# Mutations in a nanobody designed against a Microvirga DUF6894 protein

The starting design was a 124-residue nanobody (VHH) modelled against a DUF6894 domain-containing protein from Microvirga.

Target sequence: MPRFFFDTYDGDSLVTDDEGLELGDLEAAKIEAQTTLPHMARDKLPDADQRVFMVSVRDEAGQVVMRLALTMVVEYPSQTPK

Starting design: QVQLVESGGGLVQAGGSLRLSCAASERTLEGYSVGWFRQAPGKEREFVAAIRWSTGSTDYADSVKGRFTISRDNNKNTISLQMNSLKPEDTAVYYCAAGVLISSIRKERTYSHWGQGTQVTVSS

The two are predicted to dock like this:
């Protein structure tokens, strides 16, 4: 089975993955990353007006084959004249 | 906020067994990897074992493989570490840790929540 490496960024820290995980294909790697991103946000509740959670998926050759991001943005629209 | 509490540490003779438990509160462990790390006096903290909560997939340090077994109890939001054939070299403070990880479950810096630790002492 191919091995994929998942570097994670939570808005403060980048954690590089040097162990990897054996998965059937790139679609399986996408599902792992998609499932994990919401849990990262739950675990590190955003406390700013903008925060980005990211997963970069690398293959065994070290090539980034996919990037996924989950972004929270708080916007304060201008008051509407009446 | 996940709070982790270890139990089951103690003094045991070489060749004996102990069972450590780690209870999580405040939040389900769904989406977490949970693991045990240990630190002997004068040494750096090292990986012992970990389990992915959702899949039950496990990993072990080479020094404990075949002797230690990590398991989960979904009903109680707990994990356990069964330690068999204990050696004096296993003497350390054992920490439970949890983090949101896809991989790199051996790296302590990927774990964001830590228990207070429980002492395990193996006498020769």

Residues are numbered sequentially along each chain, without an antibody numbering scheme. The binder's CDR1 (Arg27, Glu30, Tyr32) and part of CDR3 (Val100, Ser112, His113) met a helical target surface bearing His39, Met40, Arg42 and Asp43. CDR3 residues 103 to 107 followed the target's acidic loop from Thr16 to Gly20.

All structures and binding effects described here are computational predictions, not measurements. Each mutant was built on and compared with the template, the best design up to that point.

## p.Arg106Lys/p.Ser112Asp

In CDR3, Arg106 lay against target Glu19 and hydrogen-bonded to it through its own backbone, while Ser112 hydrogen-bonded to target Asp43. Predicted recognition of the target equalled the template's. Lys106 only grazed Glu19. Asp112 formed a salt bridge with target Lys44 but sat near Asp10 and Asp43, so attraction and repulsion may have cancelled.

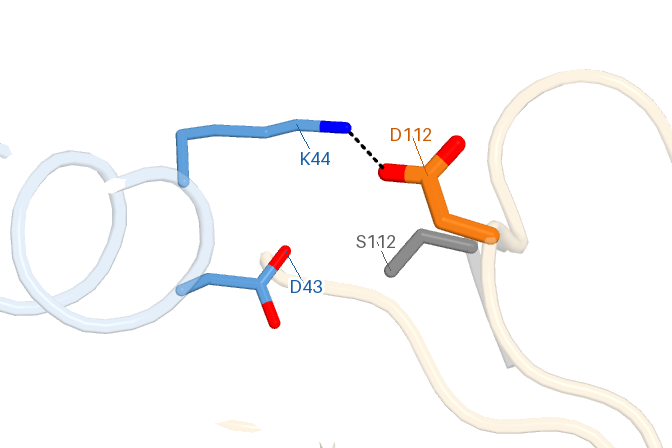
The p.Ser112Asp site with target Asp43 and Lys44; in close-ups the old side chain is gray, the new one orange and target residues blue. Here and below, any dashes link polar atoms that lie close in one sampled model; the text counts only contacts that most of the models share.

## p.Arg52Gln/p.Ser103Glu

Arg52 in CDR2 brushed target Leu21, and Ser103 hydrogen-bonded to target Asp17 and the Gly20 backbone. The pair probably impaired binding severely, and no reliable complex emerged. A carboxylate beside the acidic loop was a plausible cause, although neither mutation was isolated.

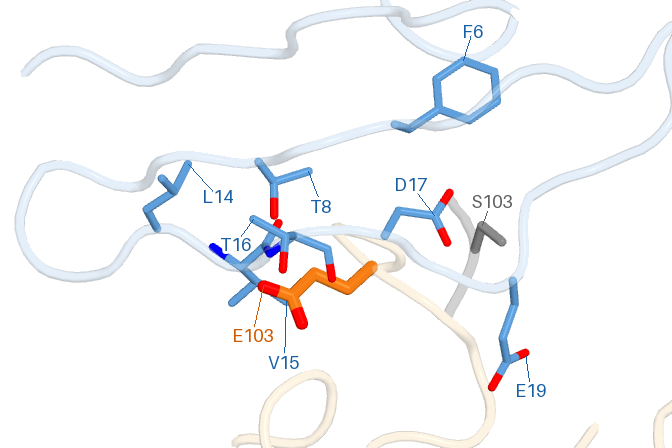
The p.Ser103Glu site, laid onto the template's pose, near target Phe6, Asp17 and Glu19.

## p.Val100Met/p.Lys107Asn

Val100 rested against target His39, Met40 and Asp43. Lys107 formed a salt bridge with target Asp18 and a hydrogen bond to the Thr16 backbone. The likely result was worse binding, and the mutant could not be placed with confidence. Either crowding by methionine or loss of the positive charge could have contributed.

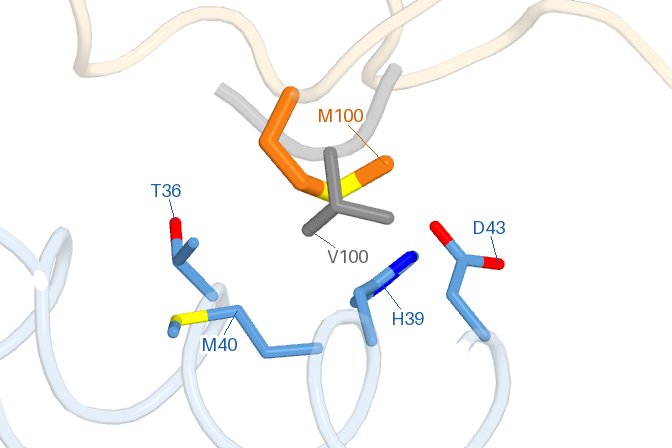
The p.Val100Met site with target Thr36, His39, Met40 and Asp43.

## p.Arg109Lys

Arg109 in CDR3 made only glancing contact with target Val15 and Thr16. The mutant was predicted to bind about as well as the template. Lys109 hydrogen-bonded to the target's Leu14 backbone, and binder Ser104 to the Asp18 backbone, without evident benefit.

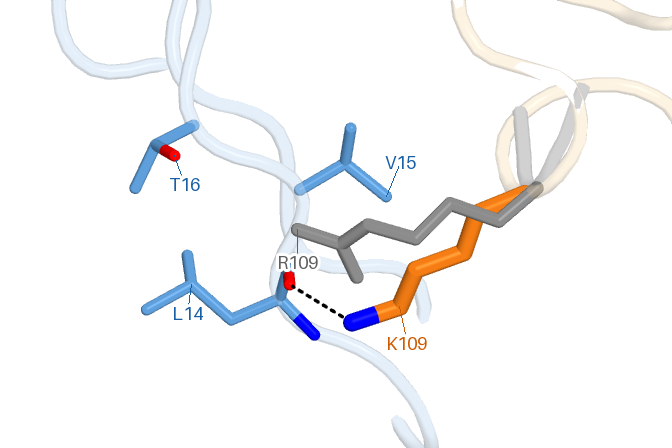
The p.Arg109Lys site with target Leu14, Val15 and Thr16.

## p.Arg27Pro/p.Glu30Arg

Arg27 lay along target Arg42, despite their like charges, and hydrogen-bonded to its backbone. Glu30 bonded to the same residue through its own backbone. With both mutations, the binder was expected to attach far less firmly, and its position was uncertain. Proline may have distorted CDR1, or Arg30 may have been repelled by Arg42.

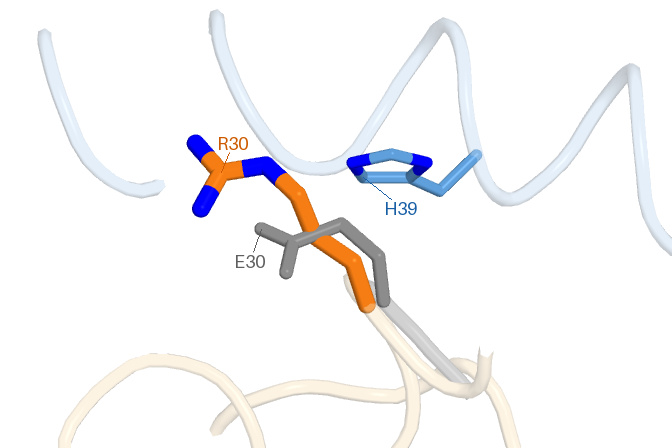
The p.Glu30Arg site, laid onto the template's pose, with target His39.

## p.Val100Gln

This mutation changed only the valine seated against target His39, Met40 and Asp43. Predicted recognition was far poorer than in the template, with no dependable binding mode. The site seemed to need a compact nonpolar side chain, whereas glutamine is longer and polar.

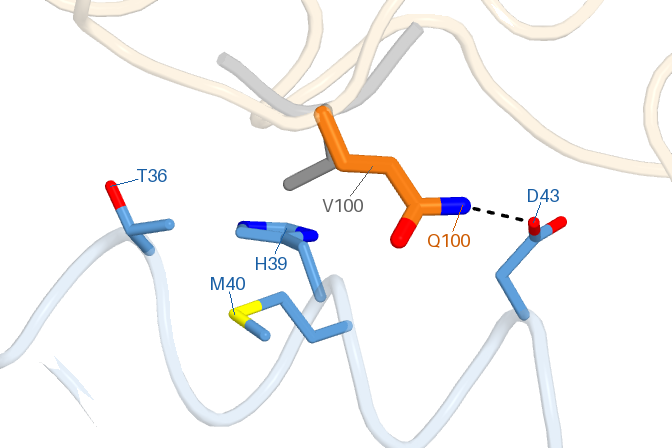
The p.Val100Gln site with target Thr36, His39, Met40 and Asp43.

## p.Lys107Arg

Lys107 engaged target Asp18 and the Thr16 backbone. Arginine probably made no difference to binding. It kept the Asp18 salt bridge but lost the Thr16 hydrogen bond, suggesting that the latter was dispensable.

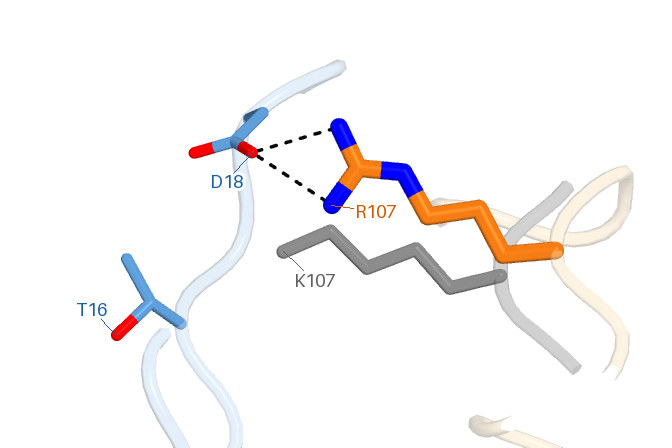
The p.Lys107Arg site with target Thr16 and Asp18.

## p.Thr110Trp

Thr110 in CDR3 just reached target Val15. The prediction was essentially no change in binding. Trp110 lay against Val15 and Asp17, but binder Ser104 lost its hydrogen bond to Asp17, possibly offsetting the added contact.

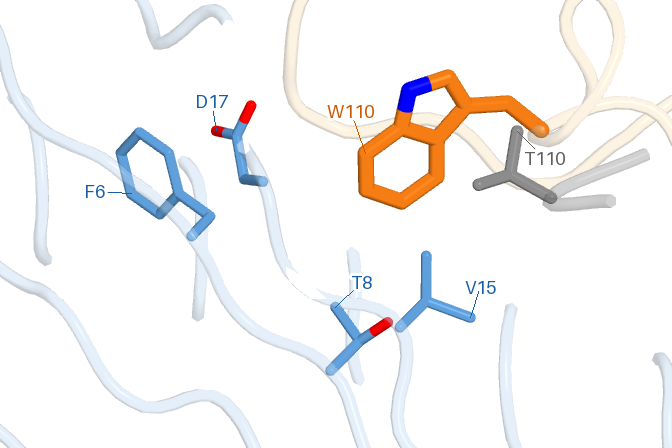
The p.Thr110Trp site with target Phe6, Thr8, Val15 and Asp17.

## p.Ile102Pro

Ile102 in CDR3 nestled among target Phe6, Glu32, Ala33, Thr36 and Val55. The mutant was computed to bind about as well as the template. Pro102 no longer reached Ala33 or Val55, but binder Leu101 gained contact with target Thr8 and Val15, perhaps in compensation.

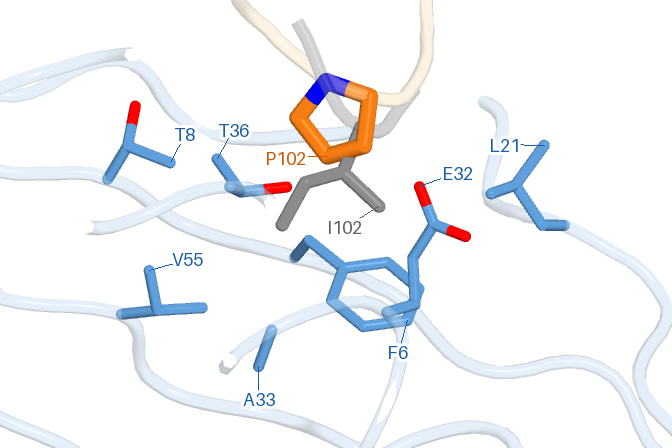
The p.Ile102Pro site with target Phe6, Glu32, Ala33, Thr36 and Val55.

## p.Thr28Ser/p.Tyr32Arg

In CDR1, Thr28 skimmed target Arg42, while Tyr32 leaned on target Asp43 and hydrogen-bonded to it. This mutant was expected to attach less firmly. Ser28 grazed target His39, and Arg32 formed a hydrogen bond to His39 and a salt bridge with Asp43. However, binder Glu30 switched its backbone bond from Arg42 to His39, and Val100 lost contact with Asp43. This rearrangement may have cost more than the salt bridge gained.

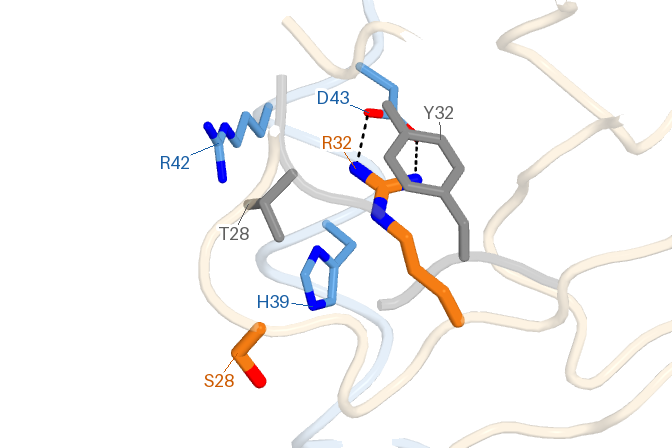
The p.Thr28Ser/p.Tyr32Arg sites with target His39, Arg42 and Asp43.

## p.Gly31Asn/p.Ser103Asp

Gly31 in CDR1 lightly touched target His39 and Arg42, and Ser103 bonded to target Asp17 and Gly20. Modelled recognition was far poorer than in the template, and no convincing complex was obtained. A second acidic residue at 103 again suggested repulsion by the target loop, although replacing the glycine could also have strained CDR1.

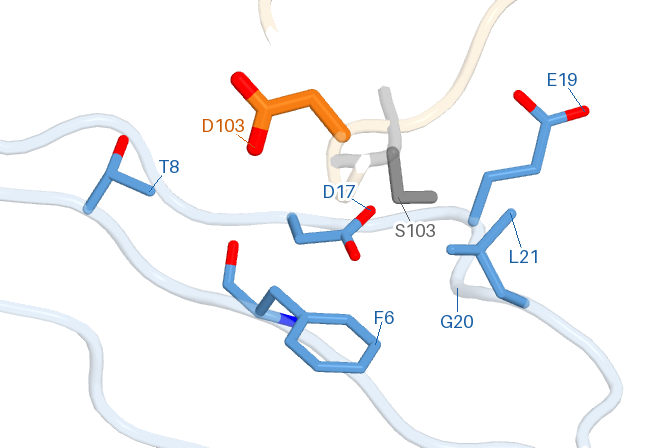
The p.Ser103Asp site with target Asp17, Glu19, Gly20 and Leu21.

## p.Arg52Ile

Arg52 had only marginal contact with target Leu21. Isoleucine probably left binding unchanged. It made no lasting target contact, and binder Ile102 shifted from target Phe6 and Thr36 to Leu21. Arg52 thus appeared dispensable here, strengthening the suspicion that Glu103 had harmed the earlier double mutant.

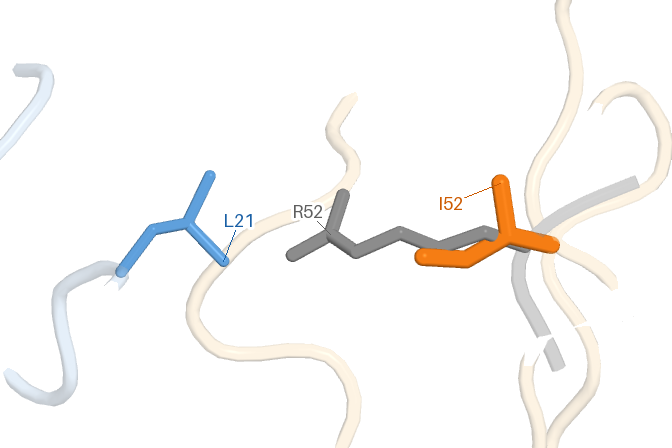
The p.Arg52Ile site with target Leu21.

## p.Val100Arg

Arginine replaced the valine contacting target His39, Met40 and Asp43. The likely result was much worse binding, and the mutant found no well-defined position. Despite the nearby Asp43, a long charged side chain apparently did not fit. All three replacements tried here were longer than valine, consistent with a tight space.

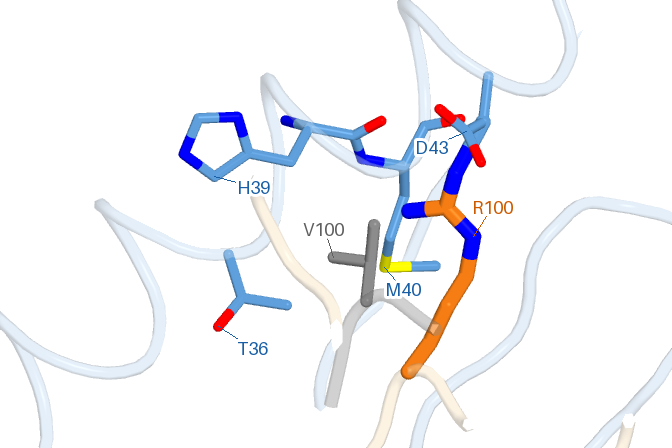
The p.Val100Arg site with target Thr36, His39, Met40 and Asp43.

## p.Ile102Asp/p.Ser104Gly

Ile102 occupied the patch around target Phe6, Glu32 and Thr36, and Ser104 hydrogen-bonded to target Asp17. The mutant was predicted to bind better and became the template. Asp102 lay against Glu32, a like-charge pairing that did not explain the gain, while the Gly104 backbone bonded to target Glu19. Binder Arg52 gained a salt bridge with Glu19, Trp53 met Glu32 and Tyr32 met Arg42, although Ser103 no longer pressed against Gly20. The benefit may have come from this wider resettling.

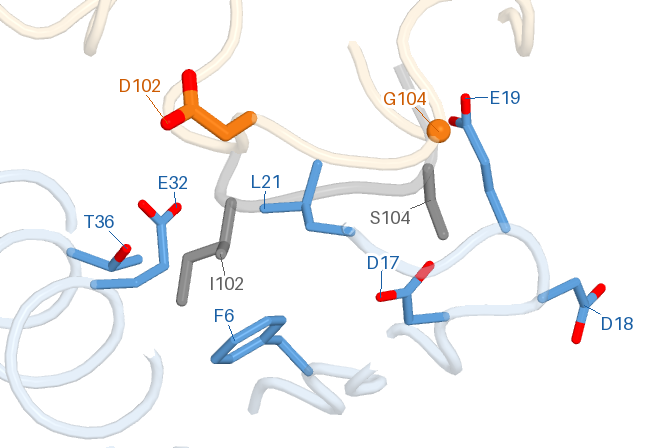
The p.Ile102Asp/p.Ser104Gly sites with target Phe6, Asp17, Glu19, Glu32 and Thr36.

## p.Tyr32Arg/p.Leu101Tyr

In the new template, Tyr32 lay against target Arg42 and Asp43, hydrogen-bonding to the latter, and Leu101 touched target Thr8. With both mutations, the binder was expected to attach far less firmly. Arg32 formed a salt bridge with Asp43 but approached the positive Arg42, and Tyr101 spread over Thr8, Thr36 and Met40. Binder Val100 lost Met40 and Asp43, and Trp53 lost His39, suggesting that one or both new side chains displaced the binder from the helix.

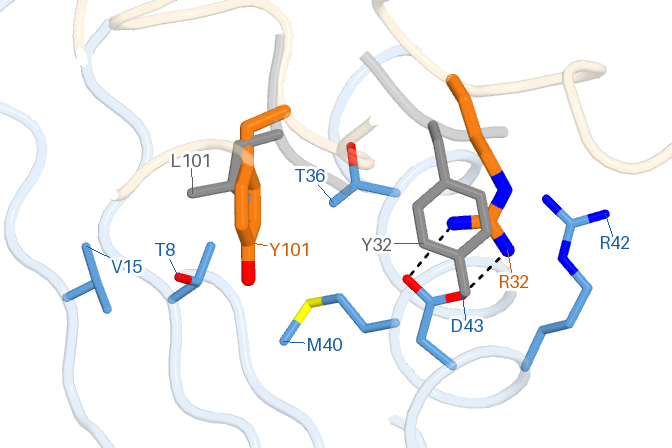
The p.Tyr32Arg/p.Leu101Tyr sites with target Thr8, Thr36, Met40, Arg42 and Asp43.

## p.Tyr32Asn

Here the tyrosine covering target Arg42 and Asp43 was changed alone. Predicted recognition was poorer than in the template. Asn32 hydrogen-bonded to both residues but lacked the ring's broad contact. Binder His113 lost its hydrogen bond to Asp43, while Ser103 regained contact with Gly20. As in the Arg32 mutants, polar bonds seemed not to replace the aromatic ring.

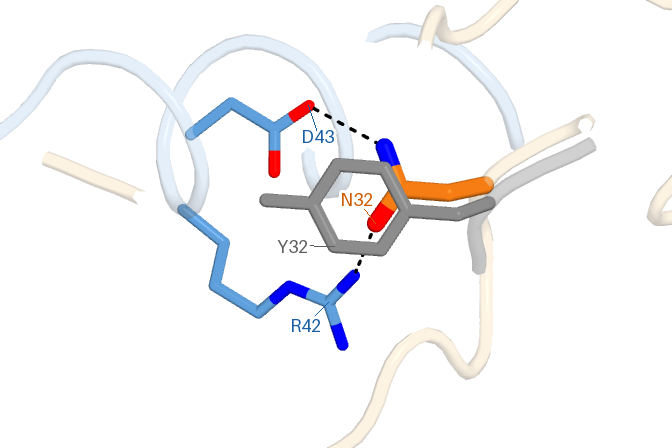
The p.Tyr32Asn site with target Arg42 and Asp43.

## p.Gly104Ser

This mutation restored serine where the Gly104 backbone bonded to target Glu19. It probably made no difference to binding. Ser104 kept that bond and added others to Asp17 and the Asp18 backbone. Because this mutant differed from the starting design only by Asp102, the earlier gain was attributable mainly to p.Ile102Asp.

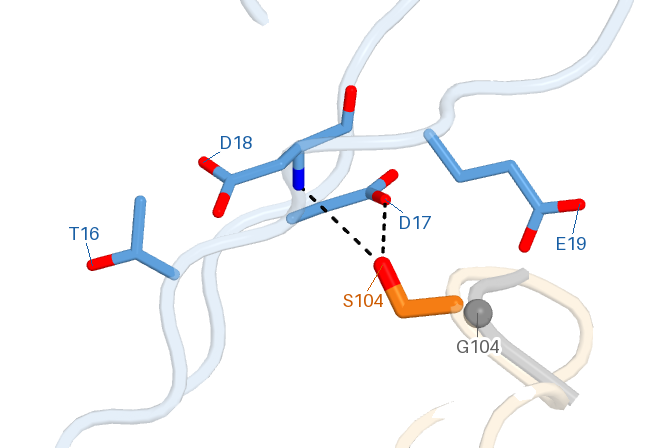
The p.Gly104Ser site with target Thr16, Asp17, Asp18 and Glu19.

## p.Gly104Pro

Proline replaced the same glycine, whose backbone bonded to target Glu19. The likely result was far better binding, and the mutant became the template. Pro104 fitted against target Val15, Asp17 and Glu19. Binder Ser103 regained contact with Gly20, the Arg106 backbone bonded to Glu19, and Arg52 traded its Glu19 salt bridge for contact with Leu21. Unlike glycine or serine, proline may have both filled this space and stiffened CDR3 in a suitable shape.

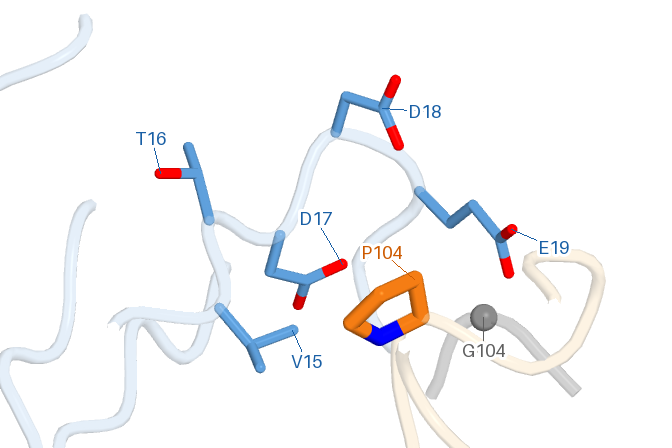
The p.Gly104Pro site with target Val15, Asp17 and Glu19.

## Final design and target preferences

The best design carried p.Ile102Asp/p.Ser104Pro relative to the start. It had a confidently modelled interface and was predicted to bind far better than the starting design.

Final sequence: QVQLVESGGGLVQAGGSLRLSCAASERTLEGYSVGWFRQAPGKEREFVAAIRWSTGSTDYADSVKGRFTISRDNNKNTISLQMNSLKPEDTAVYYCAAGVLDSPIRKERTYSHWGQGTQVTVSS

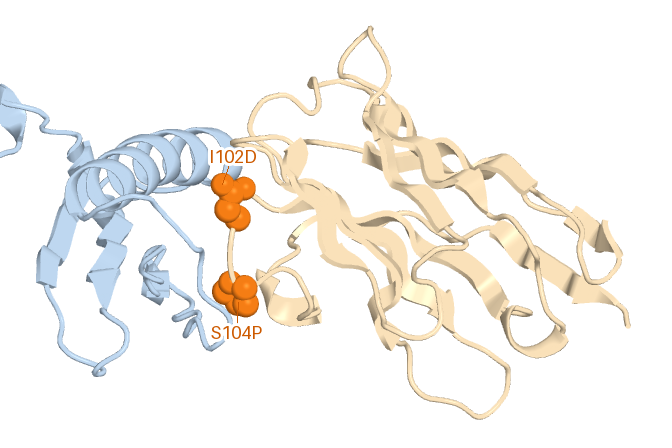
The final complex, with the target pale blue, the binder pale orange and side chains differing from the start as orange spheres.

Against the target's helical surface, the predictions favored compact, nonpolar Val100 at His39, Met40 and Asp43, and aromatic Tyr32 over Arg42 and Asp43. Longer side chains at 100 and asparagine or arginine at 32 appeared only in poorer mutants. Aspartate was preferred to isoleucine at 102, although its contacts did not explain why.

Along the target's acidic loop, the predictions favored rigid Pro104 and retained small, neutral Ser103 at Asp17 and Gly20. Either lysine or arginine at 107 paired with Asp18. Acidic residues at 103, p.Arg27Pro/p.Glu30Arg and tyrosine at 101 appeared best avoided, though each was examined only in a double mutant. The changes tried at 106, 109, 110 and 112 were roughly neutral. Overall, close fit and loop shape seemed to matter more than additional hydrogen bonds or salt bridges.